User: The target is a glutamine amidotransferase type-2 domain-containing protein from the Terrabacteria group, possibly a single domain of it.

Target sequence: MAPLNRDQLEQAMVEKFSAEPDESGQADLVCSKGYLGIAADRTQIKPAVKRLRSIHGYRFLVINRGDLFAANPATIGSKIGILDENGSLLKAADLPRRR

Starting minibinder: MSILERLLAKLSSPNLEEDAREIVSLIFELKREVVEKGFSVEYVIKYFEERMKEIKSPARRFIMYTVLEYIIEGDDEDVDKEDFAEDLKKLAAQ

Predicted starting complex, target first:
Amino acid sequence: MAPLNRDQLEQAMVEKFSAEPDESGQADLVCSKGYLGIAADRTQIKPAVKRLRSIHGYRFLVINRGDLFAANPATIGSKIGILDENGSLLKAADLPRRR
Amino acid sequence: MSILERLLAKLSSPNLEEDAREIVSLIFELKREVVEKGFSVEYVIKYFEERMKEIKSPARRFIMYTVLEYIIEGDDEDVDKEDFAEDLKKLAAQ
């Protein structure tokens, strides 16, 4: 099965979670689960994680499942979660530590 | 025994969950050796890859790969030892 591109991943999150564009501009999308950052390929993972890092709330990197071994090192030691293209939870999120 | 050899032994052991905090300390120490003191990235990769060939568990190989990638390319900004240890335990429990 071919990986989904960025637009397809966004649409999947809209369909699964009623996600909407984040009007604040902090993330790509927002839904009841929290803030979503889309990374359609490995080159997008580090920038997406960096952007999510500054957000106060539950945060998820959204990937194609085949990229998990690139996403895991990028999110390890953080509260940032991971969702796949089907909306399946690959890593749980939690609230960031207070500053 | 070197930091690298100690880390690889711990990552391969059945006691990973009990040793998670010690493992994270070794990970951070090895990363400092690589980033700050010029320890060879190629040497780290070689030793990790050789040990991974010996590991039969796909989950354990995935953990080793995750750790290797963190050491050589990981951004350590906003990385917490306690969260790292918990992430390792969760991966080992899968």

All structures and mutation effects here are computed predictions, not measurements.

Does predicted binding survive Y65E intact?

Model: No, it weakens. The binder's Tyr65, on helix 4, rests against the target's Phe69, whereas glutamate makes no lasting contact. A charged side chain is probably a poor substitute for a ring beside this aromatic residue. The starting design remains the running best.

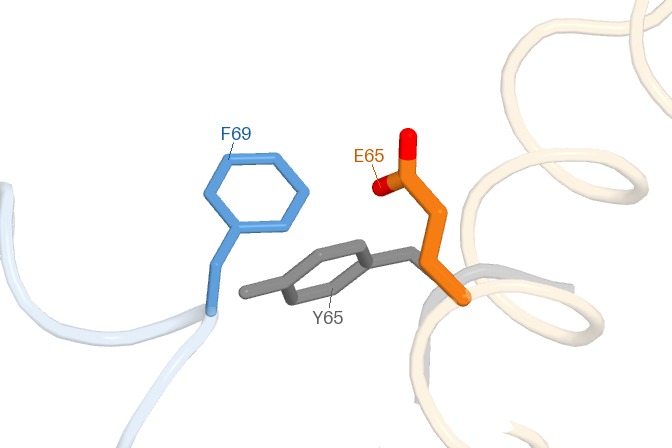
Y65E beside the target's Phe69, with the old side chain gray, the new one orange and target residues blue. These views use one predicted model apiece and draw its polar contacts as dashes; only those that persist from model to model count as bonds in the text.

User: Summarise the predicted consequence of D87I for binding.

Model: Greatly reduced binding, with no reliable placement on the target. The binder's Asp87, on helix 5, touches the target's Ile76, hydrogen-bonds to the backbone of Gly77 and forms a salt bridge with Lys91. Isoleucine can supply neither polar interaction, which likely explains the loss. Asp87 stays.

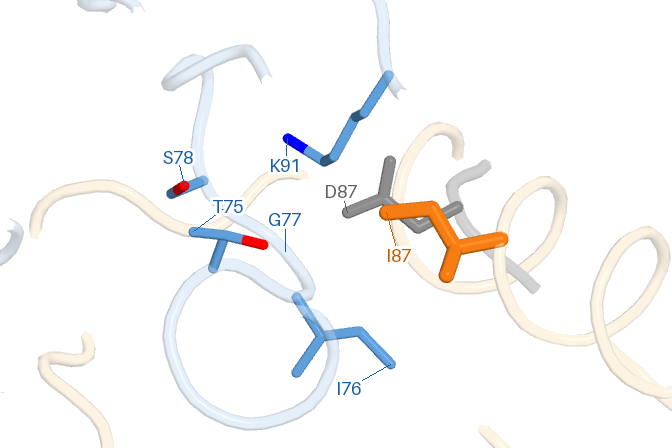
D87I with the target's Thr75, Ile76, Gly77, Ser78 and Lys91.

User: Does D75K strengthen binding in the prediction?

Model: No, binding gets weaker. The binder's loop residue Asp75 forms a salt bridge with the target's Arg53, while lysine finds no stable partner, plausibly because the two positive charges repel. The binder also loses Tyr70's contact with target Ile76, Glu73's backbone hydrogen bond to target Lys46 and Asp80's packing against target Arg97. The mutation is dropped.

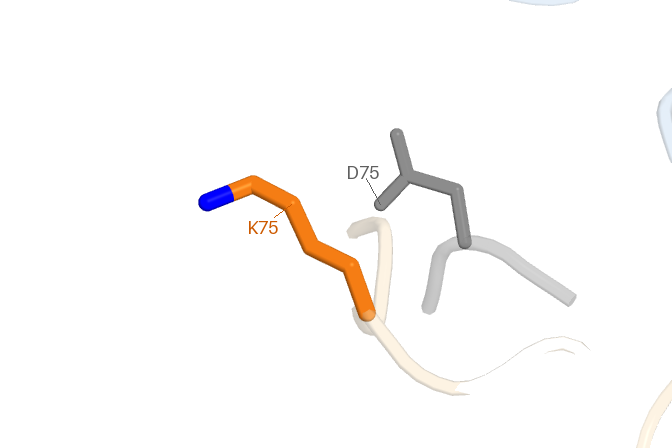
D75K, with the old binder laid onto the new pose and no target residue close enough to draw.

User: Is F84N likely to strengthen binding?

Model: No, it is predicted to weaken it sharply, and the variant has no trustworthy bound arrangement. The binder's Phe84, on helix 5, lies against the target's Ile76 and Gly77. Small, polar asparagine presumably cannot cover this nonpolar stretch of loop as the ring does. Phe84 is retained.

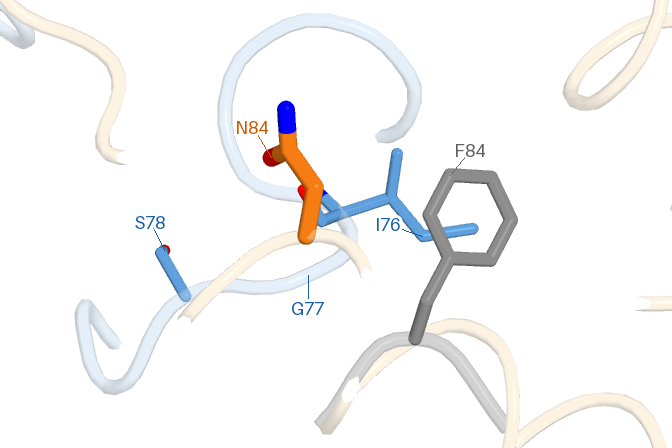
F84N, laid onto the earlier design's pose, with the target's Ile76, Gly77 and Ser78.

User: Suppose E77D/D83L were present. Would the modelled binder become a poorer one?

Model: Yes, a poorer one. The binder's loop residue Glu77 only grazes the target's Arg53, and Asp77 makes a backbone hydrogen bond to it. On binder helix 5, Asp83 touches the target's Gly77 and Lys79 and forms salt bridges with Lys79 and Arg97. Leu83 gives up those bridges and sits against Gly77, Ser78 and Lys79. The binder's Asp80 also stops packing against target Arg97. Since the mutations come together, neither can be singled out, and neither is kept.

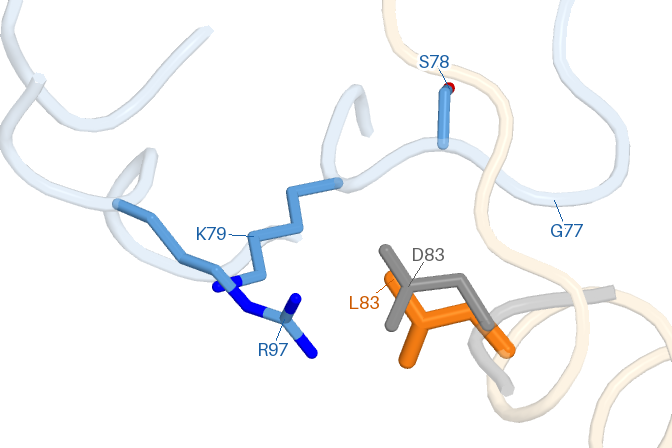
D83L with the target's Gly77, Ser78, Lys79 and Arg97.

User: Is binding expected to come through Y70L intact?

Model: No, it weakens greatly. The binder's Tyr70, on helix 4, leans on the target's Ile76, and leucine fails to hold that contact. The binder's Asp78 gains a backbone hydrogen bond to target Arg53, but Asp75 loses its salt bridge there. Binder Glu73 also loses its hydrogen bond to target Lys46, and binder Asp80 its packing against target Arg97. Hydrophobicity alone seems insufficient, so the ring's shape and reach may matter. Tyr70 stays.

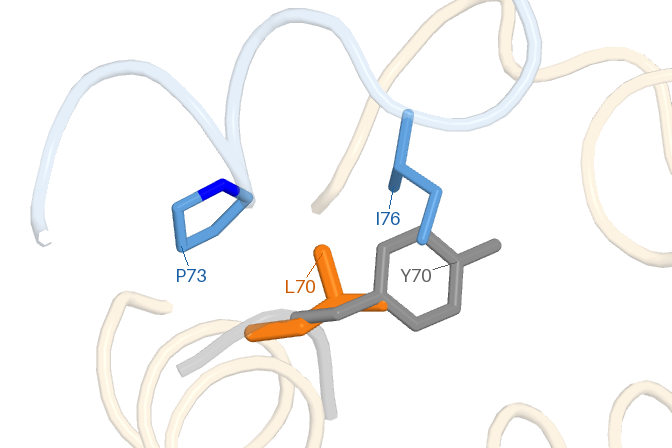
Y70L with the target's Pro73 and Ile76.

User: Sum up what D83T does to predicted binding.

Model: Enhanced binding. Threonine gives up Asp83's salt bridges with the target's Lys79 and Arg97 and nestles against Gly77 and Ser78. The binder's Thr66 gains a contact with target Ile76, while binder Asp80 stops packing against target Arg97. Those bridges are evidently dispensable, and a compact, uncharged side chain may let helix 5 settle better against the target loop. The D83T variant becomes the running best.

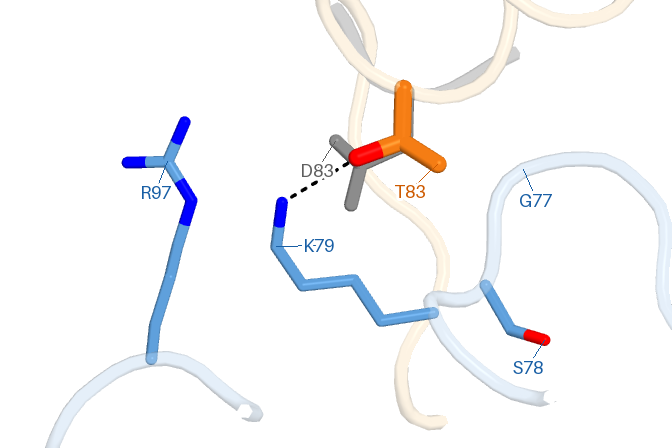
D83T with the target's Gly77, Ser78, Lys79 and Arg97.

User: Does adding D80W strengthen the modelled binding?

Model: No, binding gets much weaker, and no dependable complex emerges. The binder's loop residue Asp80 makes a backbone-to-backbone hydrogen bond with the target's Gly77 and a salt bridge with Arg97. Tryptophan may be too bulky for a place where the two main chains approach so closely. It is not adopted.

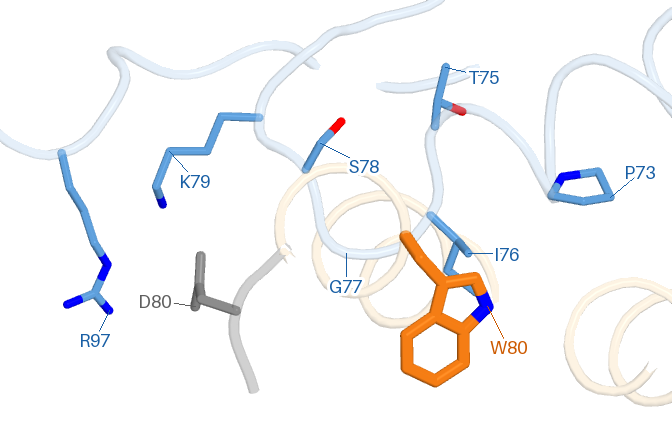
D80W, laid onto the earlier design's pose, with the target's Pro73, Thr75 to Lys79, and Arg97.

User: With Thr83 now in the binder, is D75K likely to strengthen binding?

Model: No, it is again predicted to weaken it. In the running best, Asp75 both touches the target's Arg53 and forms a salt bridge with it. Lysine keeps the touch but loses the bridge. Seeing this outcome on both backgrounds suggests that charge pairing matters here, so Asp75 stays.

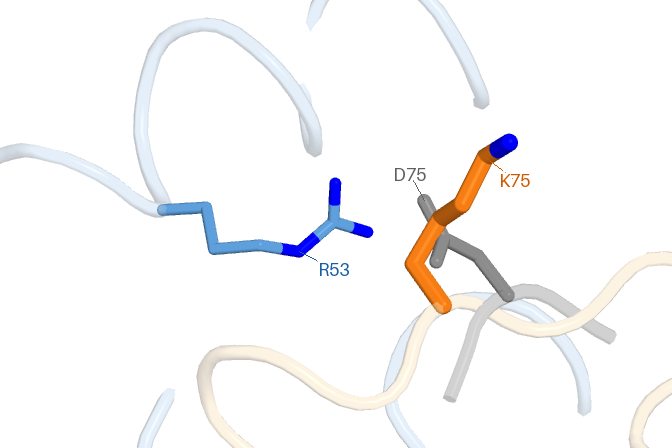
D75K beside the target's Arg53.

User: Suppose the binder carried V79L/L88I. Would its predicted binding be poorer?

Model: Yes, far poorer. The binder's loop position 79 touches the target's Gly77 as either valine or leucine, and position 88, on helix 5, only brushes target Ile76 as either leucine or isoleucine. However, the binder's Glu77 and Asp78 both stop packing against target Arg53. The binder loop may have shifted, though this variant cannot show which mutation is responsible. Both are dropped.

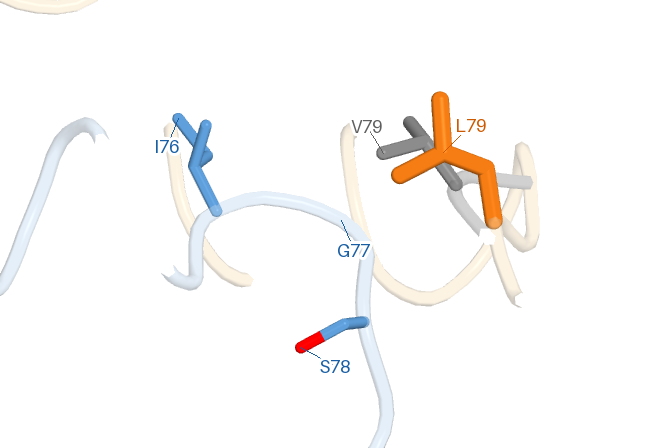
V79L with the target's Ile76, Gly77 and Ser78.

User: Does computed binding survive Y70H intact?

Model: No, it weakens. Histidine keeps the contact that Tyr70 makes with the target's Ile76, and the binder's Leu88 now packs there too. The setback is milder than leucine's on the starting design, consistent with a preference for a ring, but the smaller, more polar histidine may cover Ile76 less well. Tyrosine is retained.

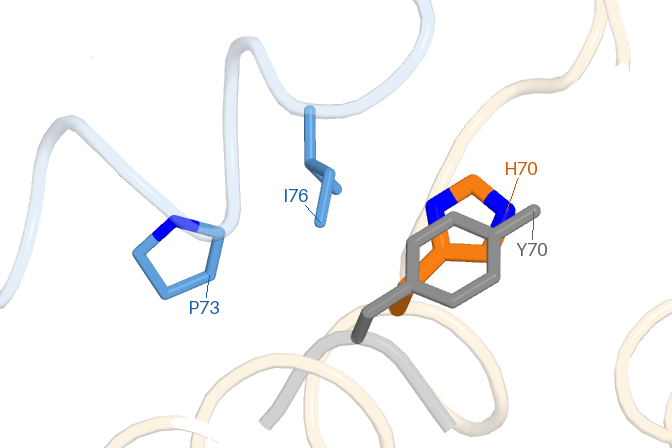
Y70H with the target's Pro73 and Ile76.

User: Summarise the expected effect of D80G on binding.

Model: Essentially unaltered binding. Glycine loses Asp80's salt bridge with the target's Arg97 but preserves the main-chain hydrogen bond with Gly77. Taken with the tryptophan result, this suggests that the position needs a close backbone approach more than a charge. With no clear gain, the running best keeps Asp80.

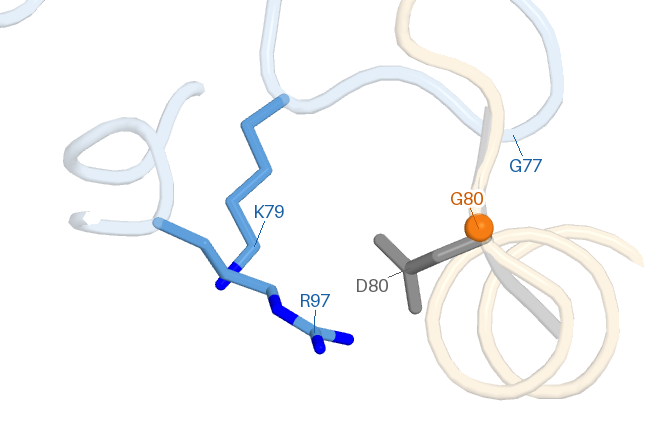
D80G with the target's Gly77, Lys79 and Arg97.

User: Is V79L on its own predicted to strengthen binding?

Model: No, binding gets much weaker. Leucine touches the target's Gly77 just as valine does, but contacts change around it. The binder's Tyr65 gains target Pro73 and its Leu88 gains target Ile76, while binder Tyr70, Asp78 and Thr83 stop packing against target Ile76, Arg53 and Ser78, respectively. V79L alone is thus enough for a large loss, perhaps because the longer side chain changes how the binder sits. Val79 stays.

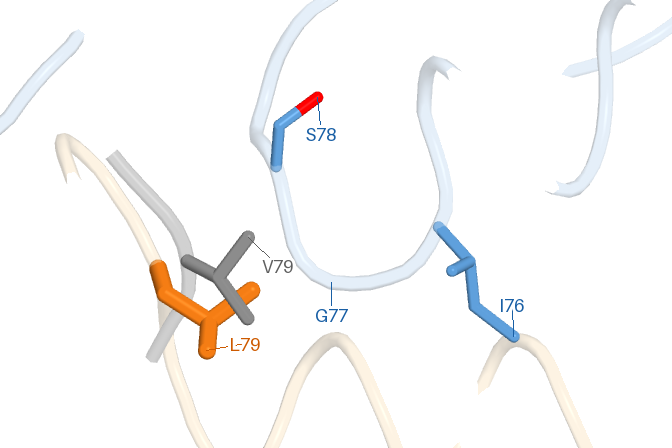
V79L alone, with the target's Ile76, Gly77 and Ser78.

User: Is Y70R/E77L likely to strengthen binding?

Model: No, a large loss is predicted, with no convincing docked structure. In the running best, Tyr70 rests on the target's Ile76, and Glu77 touches and forms a salt bridge with the target's Arg53. The variant puts a charge beside a nonpolar residue and removes an acid beside a basic one. Either could hurt, and their shares cannot be separated. Neither goes forward.

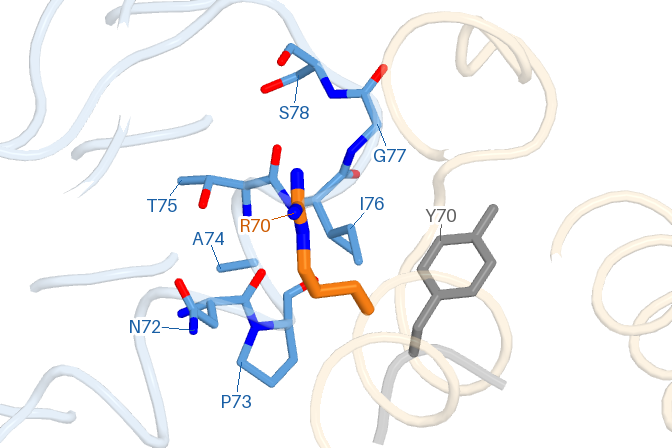
Y70R, laid onto the earlier design's pose, with the target's Asn72 through Ser78.

User: Suppose I63L were present. Would the binder be expected to bind more poorly?

Model: No, it is predicted to bind better. Position 63, on binder helix 4, has no persistent target contact as either isoleucine or leucine, so the contacts do not explain the gain. Leucine generally suits helices better and might steady this one, but that is conjecture. I63L joins D83T in the running best.

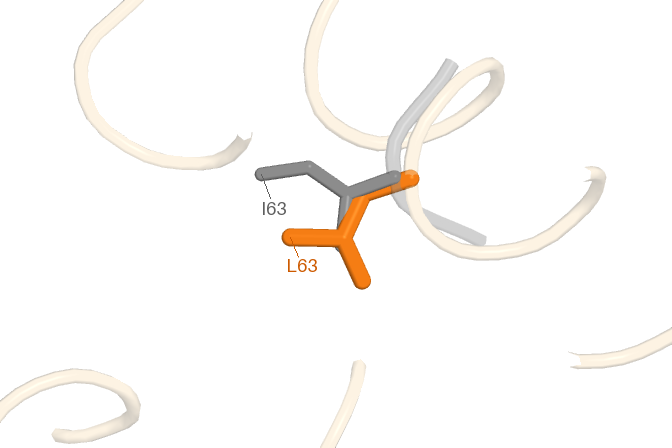
I63L, with no target residue close enough to draw.

User: Does predicted binding survive R6K/K90R intact?

Model: Yes, and it improves. Position 6, on binder helix 1, makes no regular target contact before or after. On helix 5, the binder's Lys90 has none either, but Arg90 hydrogen-bonds to the backbone of the target's Leu90 and lies against the target's Lys91, despite their like charges. Arginine's reach and hydrogen-bond donors offer a plausible explanation, though no variant isolates K90R from R6K. Both enter the running best.

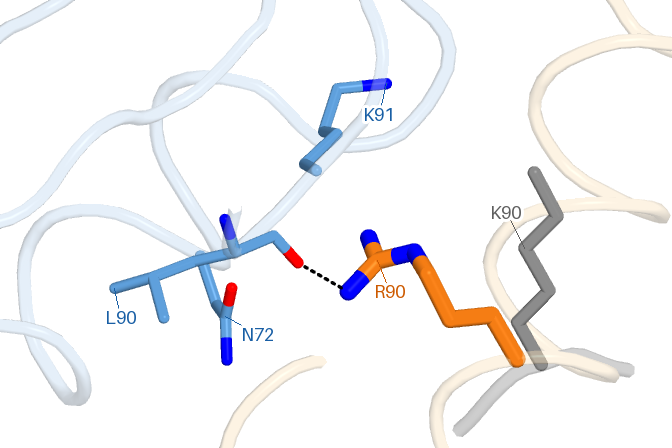
K90R with the target's Asn72, Leu90 and Lys91.

User: Sum up the modelled consequence of R21P for binding.

Model: About the same binding. Position 21, on binder helix 2, does not consistently touch the target as arginine or proline. Proline can disrupt a helix, but any such effect does not show in this outcome. The running best keeps Arg21.

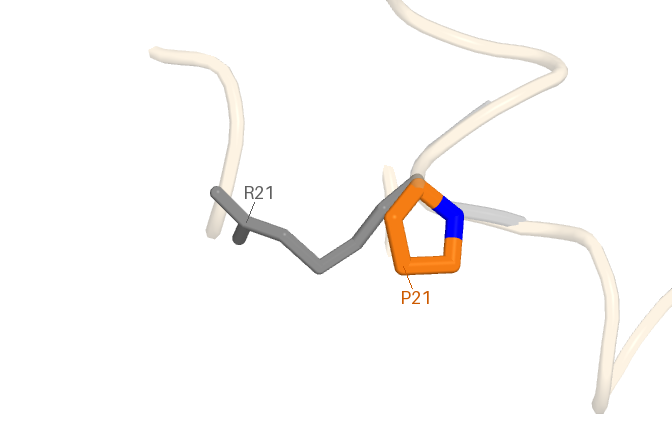
R21P, with no target residue near enough to draw.

User: Which design is best overall, and what does this target want from a binder?

Model: The best carries R6K/I63L/D83T/K90R. It is predicted to bind far better than the starting design, and its interface is modelled with confidence.

Final sequence: MSILEKLLAKLSSPNLEEDAREIVSLIFELKREVVEKGFSVEYVIKYFEERMKEIKSPARRFLMYTVLEYIIEGDDEDVDKETFAEDLKRLAAQ

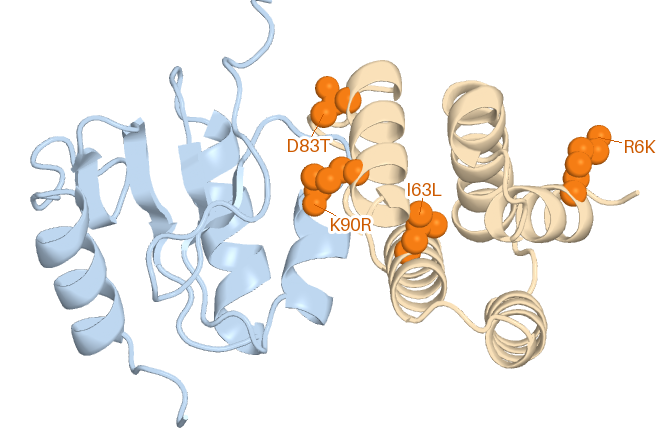
The whole final complex, with the target pale blue, the binder pale orange and side chains that differ from the start as orange spheres.

The predictions favor aromatic cover for the target's nonpolar surface: binder Tyr65 against target Phe69, and binder Tyr70 and Phe84 against target Ile76. The binder's Phe62, Thr66 and Glu69 extend this packing across the target's Leu68, Phe69, Asn72 and Pro73, though they are untested.

Around that surface, they favor acids facing basic residues, especially binder Asp75 at target Arg53 and binder Asp87 at target Lys91, with Asp87 also bonding to the target's Gly77 backbone. Binder Glu73 and Asp78 pair with target Lys46 and Arg59, also untested. Not every salt bridge is needed, since those from binder positions 80 and 83 can each be given up.

Near the target's Gly77, the predictions favor compact binder residues: valine at 79, aspartate or glycine at 80 with the backbone hydrogen bond preserved, and threonine at 83. Leu63 helps without a direct contact, and Arg90 adds a hydrogen bond, though its benefit is seen only together with Lys6.

In the binder, the predictions argue against replacing the rings at 65, 70 and 84 with smaller or more polar side chains, reversing the charge at 75, making 87 hydrophobic, or adding bulk at 79 or 80.